Side-chain swaps in an antibody against a BlaI/MecI/CopY regulator

The target was a BlaI/MecI/CopY family transcriptional regulator from the Bacillus cereus group.

Target sequence: MGNKQTKLTEREHKVLSFISYGKENAITVKDIIAVIGGTDEEIRAIVRRLIEKHGYLVGSSNRIGRSGYYRPETNEEKAEAVSKLEKRAAEILKRANIMRNLPL

Starting antibody Fv, with the heavy and light chains each numbered sequentially: VH: QVQLVQSGAEVKKPGSSVKVSCKASGYTFTDHDMHWVRQAPGQGLEWIGVILLEYDTEAYNQKFKGRATITADKSTSTAYMELSSLRSEDTAVYYCARLADRGRRRIFYLDVWGQGTLVTVSS VL: QIQLTQSPSSLSASVGDRVTITCSASSSVNFMYWYQQKPGKAPKAWIYKTSNLESGVPSRFSGSGSGTDYTLTISSLQPEDFATYYCQQAPGPLFTFGGGTKVEIK

Predicted structure:
Amino acid sequence: MGNKQTKLTEREHKVLSFISYGKENAITVKDIIAVIGGTDEEIRAIVRRLIEKHGYLVGSSNRIGRSGYYRPETNEEKAEAVSKLEKRAAEILKRANIMRNLPL
Amino acid sequence: QVQLVQSGAEVKKPGSSVKVSCKASGYTFTDHDMHWVRQAPGQGLEWIGVILLEYDTEAYNQKFKGRATITADKSTSTAYMELSSLRSEDTAVYYCARLADRGRRRIFYLDVWGQGTLVTVSS
Amino acid sequence: QIQLTQSPSSLSASVGDRVTITCSASSSVNFMYWYQQKPGKAPKAWIYKTSNLESGVPSRFSGSGSGTDYTLTISSLQPEDFATYYCQQAPGPLFTFGGGTKVEIK
Repeated sequence: MGNKQTKLTEREHKVLSFISYGKENAITVKDIIAVIGGTDEEIRAIVRRLIEKHGYLVGSSNRIGRSGYYRPETNEEKAEAVSKLEKRAAEILKRANIMRNLPL
Repeated sequence: QVQLVQSGAEVKKPGSSVKVSCKASGYTFTDHDMHWVRQAPGQGLEWIGVILLEYDTEAYNQKFKGRATITADKSTSTAYMELSSLRSEDTAVYYCARLADRGRRRIFYLDVWGQGTLVTVSS
Repeated sequence: QIQLTQSPSSLSASVGDRVTITCSASSSVNFMYWYQQKPGKAPKAWIYKTSNLESGVPSRFSGSGSGTDYTLTISSLQPEDFATYYCQQAPGPLFTFGGGTKVEIK
């Protein structure tokens, strides 16, 4: 668990309040923007800070044609959320490795 | 028993404001989000907005942003919806309705509704 | 924004008929929710999470569907079932209602 001693900004608090518990309740960045305004980049940056700076557990769900944020409630949901990040990182590293070995 | 009781019918002139109240009883008020929905005569249901009582955060249908204000008084377990700059098209029955909840996981449907408040806007 | 299209917008049926109402979402959703509304009354929660009947709803009602296509079915229409039925979807706080299906006596 991260350090909850850090105070959320008003904007960060508002974003967190719309991210619900449970994967079935995931909310897209587009839907968050529809209720509180802002840009895709701002909302994603806020979620990153919720995790990295403020220690909130936030996962993402892939729905057909879009992604959504939710708060994991179980060790299974947590493990799934972490695994999706690890898989994405592995795919990025794989591409970098291929590029390293390509000729000019 | 769970109950939502709304304020009485109102007749308003164009350009004025209306504030509808919704008093909750029979449950812990802050455990359930409160929604507002309206229905013009002979028409369907139209979502206005919500207050997330646990977080004191509101969200609105974009159509009503700037005109609708949703508030609550936790000490009296009462939610309010105020609509300003009224027009004849705002004539409708206005409902409060609470969100169903199962612990920390919300079930996103409205399980208990108020009786409705008719707001008539006429010159 | 997910849009919900109900069909038909109205129907006439006799007591005892099997009635099917459809609700189509503009993109895939996890669940569908249904409300019954009689004239002059508030809507009532009727079916939640696609197929679960709210307490007090008669067993002649059923819900089904997945992805974009959902149905409410009444196996044998009764006089008290003449009402307007609304579907609803809301991942998160943003609620969307279908346009309604009015079920009338023939």

Every structure and binding outcome here was computed, with nothing measured in a lab.

With light p.Pro91Ser, predicted affinity increased. In CDR-L3, the proline had only grazed the target's Arg66, whereas serine, which can donate hydrogen bonds, formed one with the target's Asp31. Heavy Thr57 also traded its packing against target Phe18 for a hydrogen bond to Ser17. This design became the parent sequence.

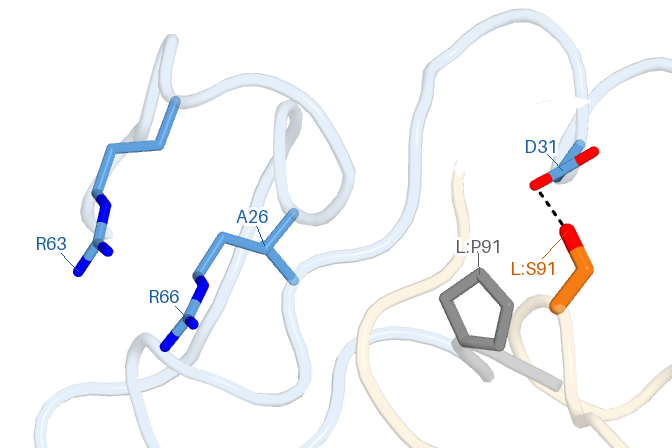
Light p.Pro91Ser, with the old side chain in gray, the new one in orange and target Ala26, Asp31, Arg63 and Arg66 in blue. The close-ups each come from a single predicted structure, whose polar contacts are dashed; the description keeps to bonds found in a majority of the models.

Heavy p.Leu52Tyr + light p.Lys49His was predicted to bind more tightly, and both swaps were kept. In CDR-H2, tyrosine lay against target Ser17 and Phe18 as leucine had, perhaps offering that helix a broader, aromatic surface. In CDR-L2, histidine gave up the lysine's faint contact with target Glu24. Light Pro93 gained packing against target Val35, while light Ser91 lost its hydrogen bond. Neither swap could be credited separately.

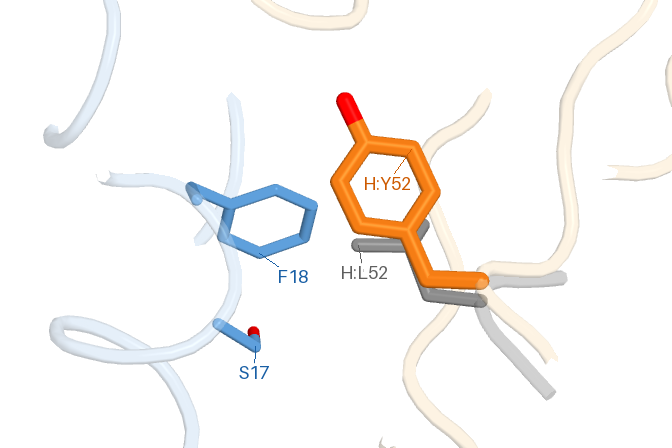
Heavy p.Leu52Tyr beside target Ser17 and Phe18.

Heavy p.Arg106Asn sharply decreased predicted affinity. This CDR-H3 arginine had made a backbone hydrogen bond to target Asn25, and the variant could not be placed reliably on the target. A backbone contact did not readily explain why the side chain mattered so much.

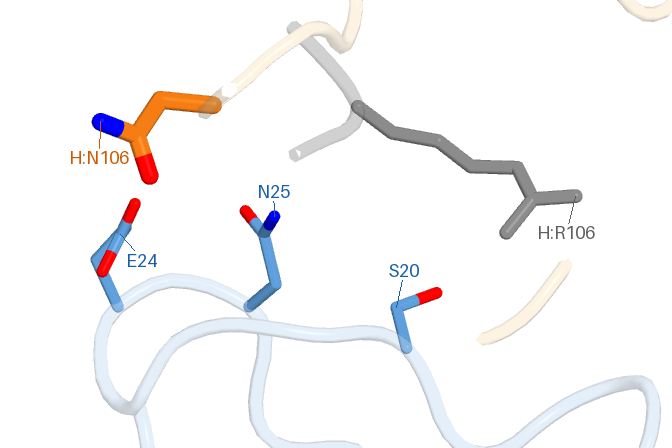
Heavy p.Arg106Asn laid onto the parent's pose, near target Ser20, Glu24 and Asn25.

The design carrying heavy p.Arg104Lys + heavy p.Phe108Leu + light p.Ser91Gly was predicted to bind far more weakly, with no dependable binding mode. Heavy Arg104 had packed against and hydrogen-bonded to target Tyr21, heavy Phe108 had rested on target Asn25, and light Ser91 had skimmed target Asp31. Losing the flat guanidinium and phenyl groups may have hurt, as may glycine's flexibility.

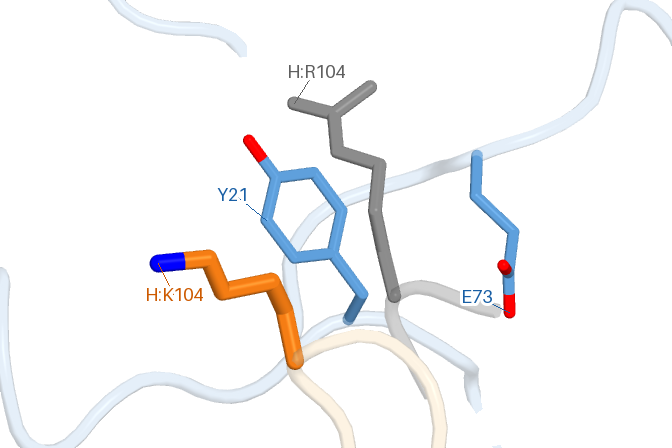
Heavy p.Arg104Lys with target Tyr21 and Glu73.

For heavy p.Arg105Ser + light p.Asn30Ser, predicted affinity fell steeply and no convincing complex emerged. Heavy Arg105 had formed salt bridges to target Glu24, Glu73 and Glu77 while leaning on Tyr21 and Glu73, and serine was probably too short to span that patch. Light Asn30, in CDR-L1, had only brushed target Glu24, though its swap may have contributed.

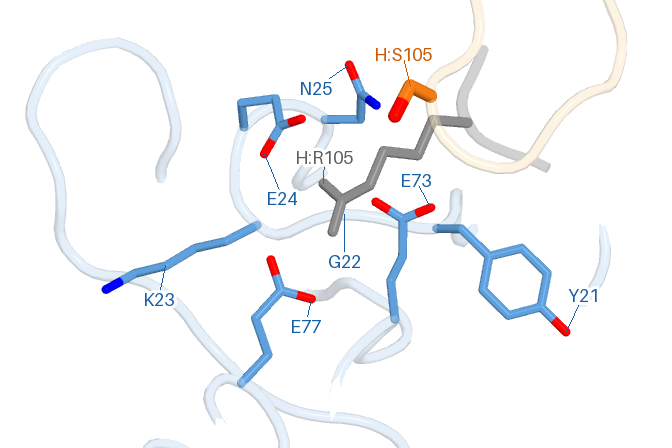
Heavy p.Arg105Ser among target Tyr21, Glu24, Glu73 and Glu77.

Heavy p.Tyr55Gln + heavy p.Glu58Leu + light p.Asn30Glu brought a large decrease in predicted affinity and left the antibody's position uncertain. Heavy Tyr55 had covered target His13 and Ser17, with a backbone hydrogen bond to His13 and another hydrogen bond to Arg71. Heavy Glu58 and light Asn30 had made only marginal contact. Removing the ring and setting a negative charge near target Glu24 were both plausible costs.

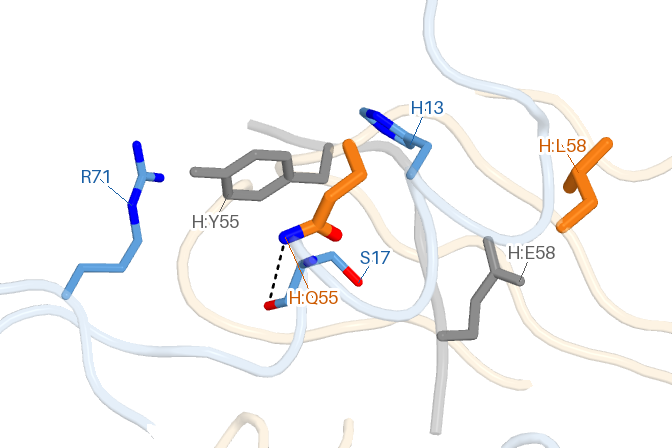
Heavy p.Tyr55Gln + heavy p.Glu58Leu with target His13, Ser17 and Arg71.

With heavy p.Arg105His, the antibody was predicted to bind much more weakly, and it found no reliable orientation. Histidine is shorter than arginine and mostly neutral, so in this parent sequence it probably could not make up for the salt bridges to the target's glutamates.

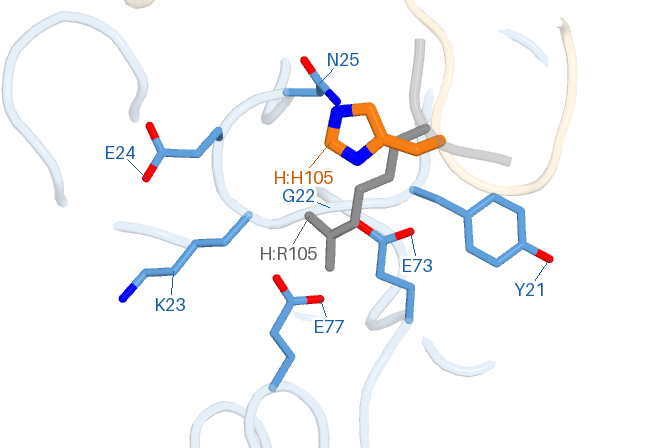
Heavy p.Arg105His near target Tyr21, Glu24, Glu73 and Glu77.

Heavy p.Phe108Pro + light p.Ser91Gly greatly decreased predicted affinity, leaving no trustworthy model of the complex. Proline removed the aromatic ring that had met target Asn25 and may have distorted CDR-H3, while glycine may have loosened CDR-L3 near target Asp31.

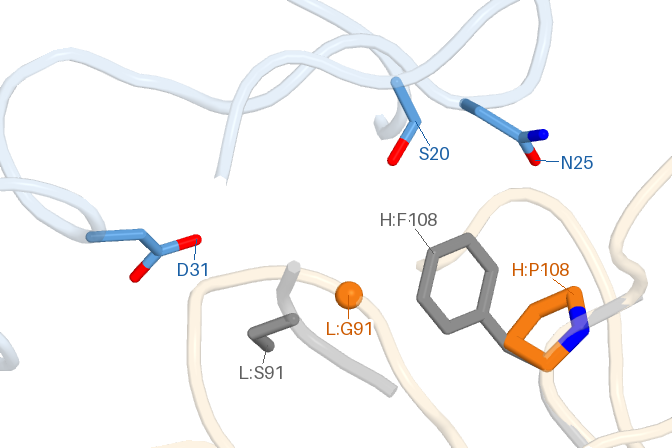
Heavy p.Phe108Pro + light p.Ser91Gly laid onto the parent's pose, with target Ser20, Asn25 and Asp31.

Next, heavy p.Tyr52Arg + heavy p.Thr57Phe + heavy p.Arg105Glu was predicted to bind far more weakly and could not be confidently positioned. Heavy Tyr52 and Thr57 had fitted against the target helix bearing Lys14, Ser17 and Phe18, and phenylalanine lacks threonine's hydrogen-bonding hydroxyl. Glutamate at heavy 105 would also have faced the target's acidic patch, where repulsion seemed likely.

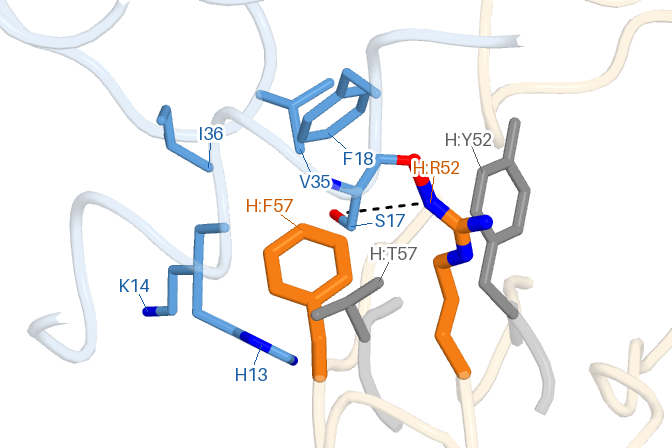
Heavy p.Tyr52Arg + heavy p.Thr57Phe with target His13, Lys14, Ser17 and Phe18.

After light p.Leu94Tyr, predicted affinity dropped sharply and no clear binding mode remained. The CDR-L3 leucine had nestled against target Val35, a small hydrophobic contact that may have had no room for a longer ring with a polar tip.

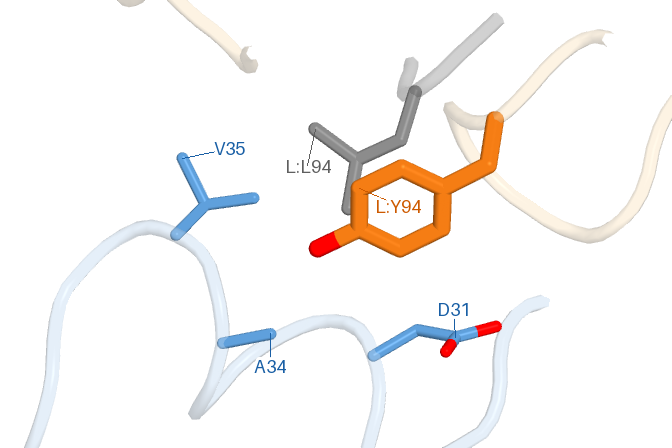
Light p.Leu94Tyr beside target Asp31, Ala34 and Val35.

Heavy p.Phe108Gln was predicted to bind much more weakly. Phenylalanine had packed against target Asn25, but glutamine hardly reached it, and light Ser91 regaining its hydrogen bond to target Asp31 did not compensate. Even opposite a polar residue, a rigid ring apparently served better than a flexible amide.

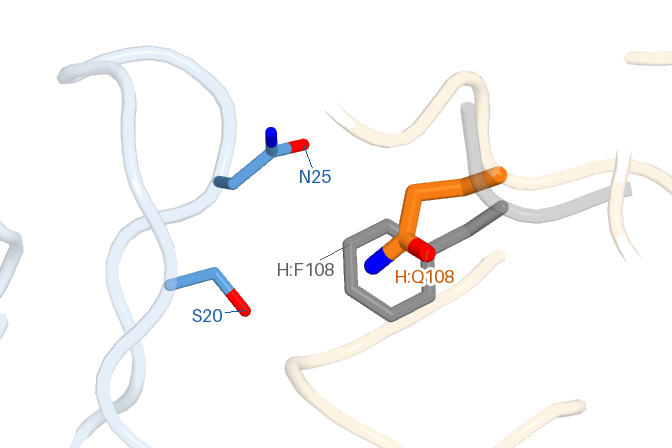
Heavy p.Phe108Gln with target Ser20 and Asn25.

Combining heavy p.Tyr52Lys + heavy p.Arg105Ala decreased predicted affinity by a wide margin. Lysine still lay against target Ser17 and Phe18, but alanine kept none of the arginine's packing or salt bridges. Neighbouring heavy Arg106 picked up a salt bridge to target Glu73 without rescuing the design. The contacts pointed toward the alanine, although the lysine could have shared the blame.

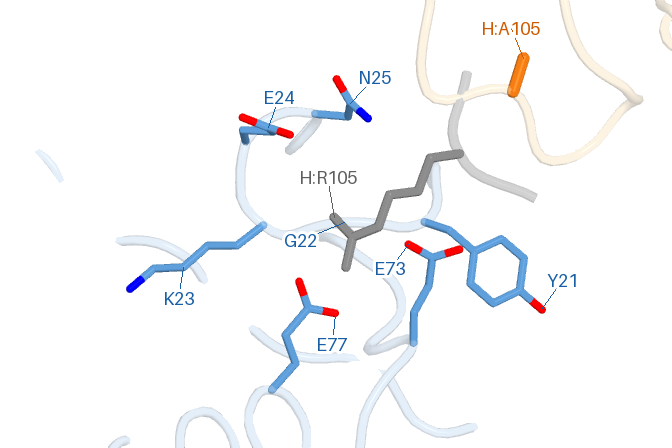
Heavy p.Arg105Ala among target Tyr21, Glu24, Glu73 and Glu77.

With heavy p.Asp101Lys + heavy p.Arg105His + light p.His49Lys, predicted affinity increased, and this became the parent sequence. In place of arginine's salt bridges, heavy His105 hydrogen-bonded to target Glu24, Asn25, Glu73 and the Tyr21 backbone, and it packed against Glu24 and Glu73. The restored light Lys49 formed a salt bridge to target Glu24, where histidine had made no lasting contact. Heavy 101 had no steady contact before or after, but reversing its charge may have suited the acidic patch. Since heavy His105 had fared badly alone, it seemed to depend on one or both lysines.

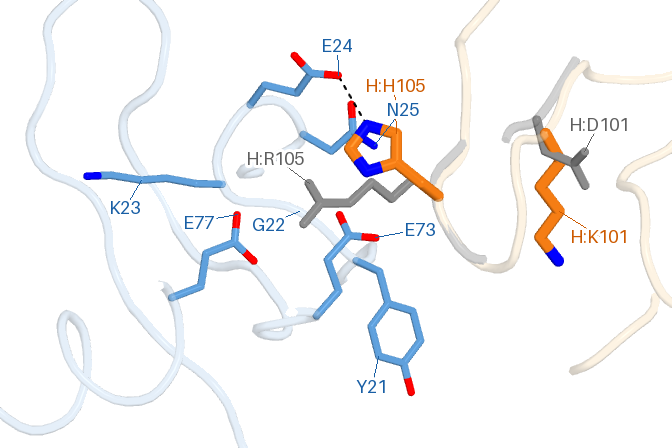
Heavy p.Asp101Lys + heavy p.Arg105His with target Tyr21, Glu24, Asn25 and Glu73.

Heavy p.His105Ile + light p.Lys49Arg left predicted affinity about the same, so the parent sequence stayed. Isoleucine exchanged histidine's hydrogen bonds for packing against target Tyr21 and Glu73. Light Arg49 hydrogen-bonded to target Asn25 instead of pairing with Glu24, and light Asn30 lost its bond to the backbone of target Glu24. Packing may have stood in for some of the polar contacts.

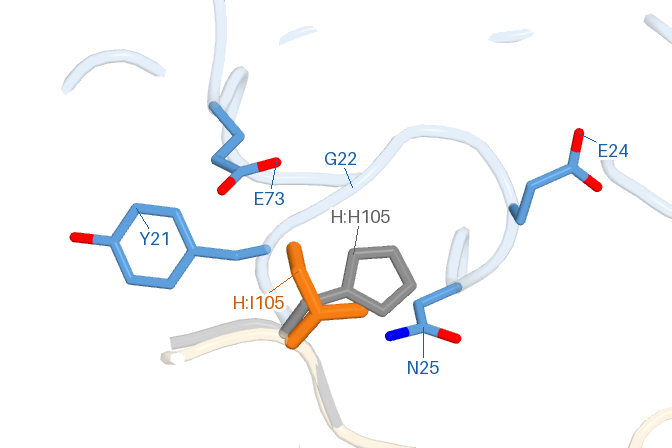
Heavy p.His105Ile near target Tyr21, Glu24, Asn25 and Glu73.

The design with heavy p.Ala59Met + light p.Ser91Asp + light p.Pro93Ala was predicted to bind far more weakly, without a credible placement. Heavy Ala59 and light Pro93 had both sat against target Phe18, the proline also meeting Val35. Methionine may have crowded that spot, alanine may have relaxed the loop, and aspartate may have repelled target Asp31.

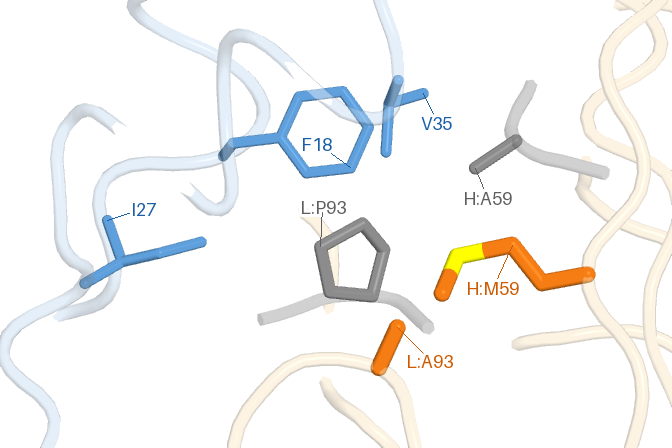
Heavy p.Ala59Met + light p.Pro93Ala with target Phe18, Ile27 and Val35.

For heavy p.His105Arg, predicted affinity was essentially unchanged, and the swap was not kept. Arginine replaced histidine's hydrogen bonds with salt bridges to target Glu24 and Glu73 and still packed against Glu73. The tie suggested that the earlier gain had come from heavy Lys101, light Lys49 or both.

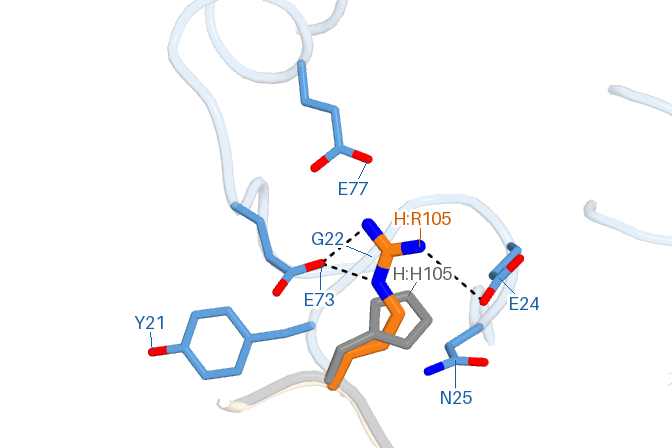
Heavy p.His105Arg with target Tyr21, Glu24, Glu73 and Glu77.

The best design overall differed from the start by heavy p.Leu52Tyr + heavy p.Asp101Lys + heavy p.Arg105His + light p.Pro91Ser. It was predicted to bind far more tightly than the start, through a confidently modelled interface.

Its sequence: VH: QVQLVQSGAEVKKPGSSVKVSCKASGYTFTDHDMHWVRQAPGQGLEWIGVIYLEYDTEAYNQKFKGRATITADKSTSTAYMELSSLRSEDTAVYYCARLAKRGRHRIFYLDVWGQGTLVTVSS VL: QIQLTQSPSSLSASVGDRVTITCSASSSVNFMYWYQQKPGKAPKAWIYKTSNLESGVPSRFSGSGSGTDYTLTISSLQPEDFATYYCQQASGPLFTFGGGTKVEIK

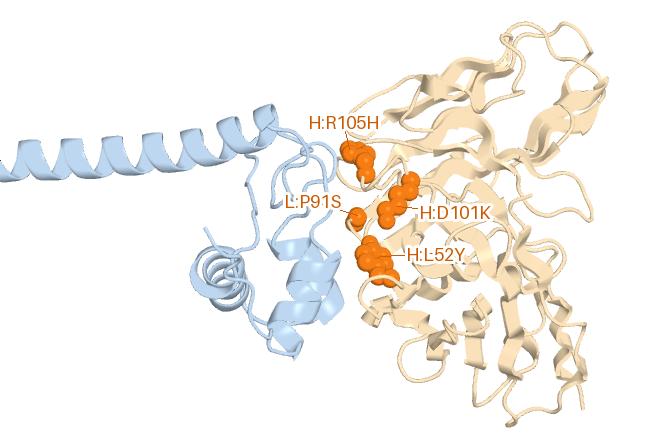
The whole final complex, with the target in pale blue, the antibody in pale orange and side chains that differ from the start as orange spheres.

Along the target helix from His13 to Phe18, the predictions favored tyrosines at heavy 52 and 55 beside the small heavy Thr57 and Ala59, though these positions were only varied in combination. Near target Asp31 and Val35, they favored serine at light 91 and the compact, nonpolar light Pro93 and Leu94. Against the target loop from Tyr21 to Asn25, they favored heavy Arg104, Arg106 and an aromatic Phe108, with light Asn30 and Phe31 meeting target Glu24. The acidic patch around target Glu24 and Glu73 appeared to want positive charge and a sizeable side chain at heavy 105. Without the lysines at heavy 101 and light 49, every design replacing that arginine suffered. With them, histidine did as well, as did isoleucine paired with light Arg49. The predictions argued against replacing heavy Arg106 or Phe108 and against enlarging light Leu94, and less directly against tiny residues at heavy 105 or new acids facing the target's own.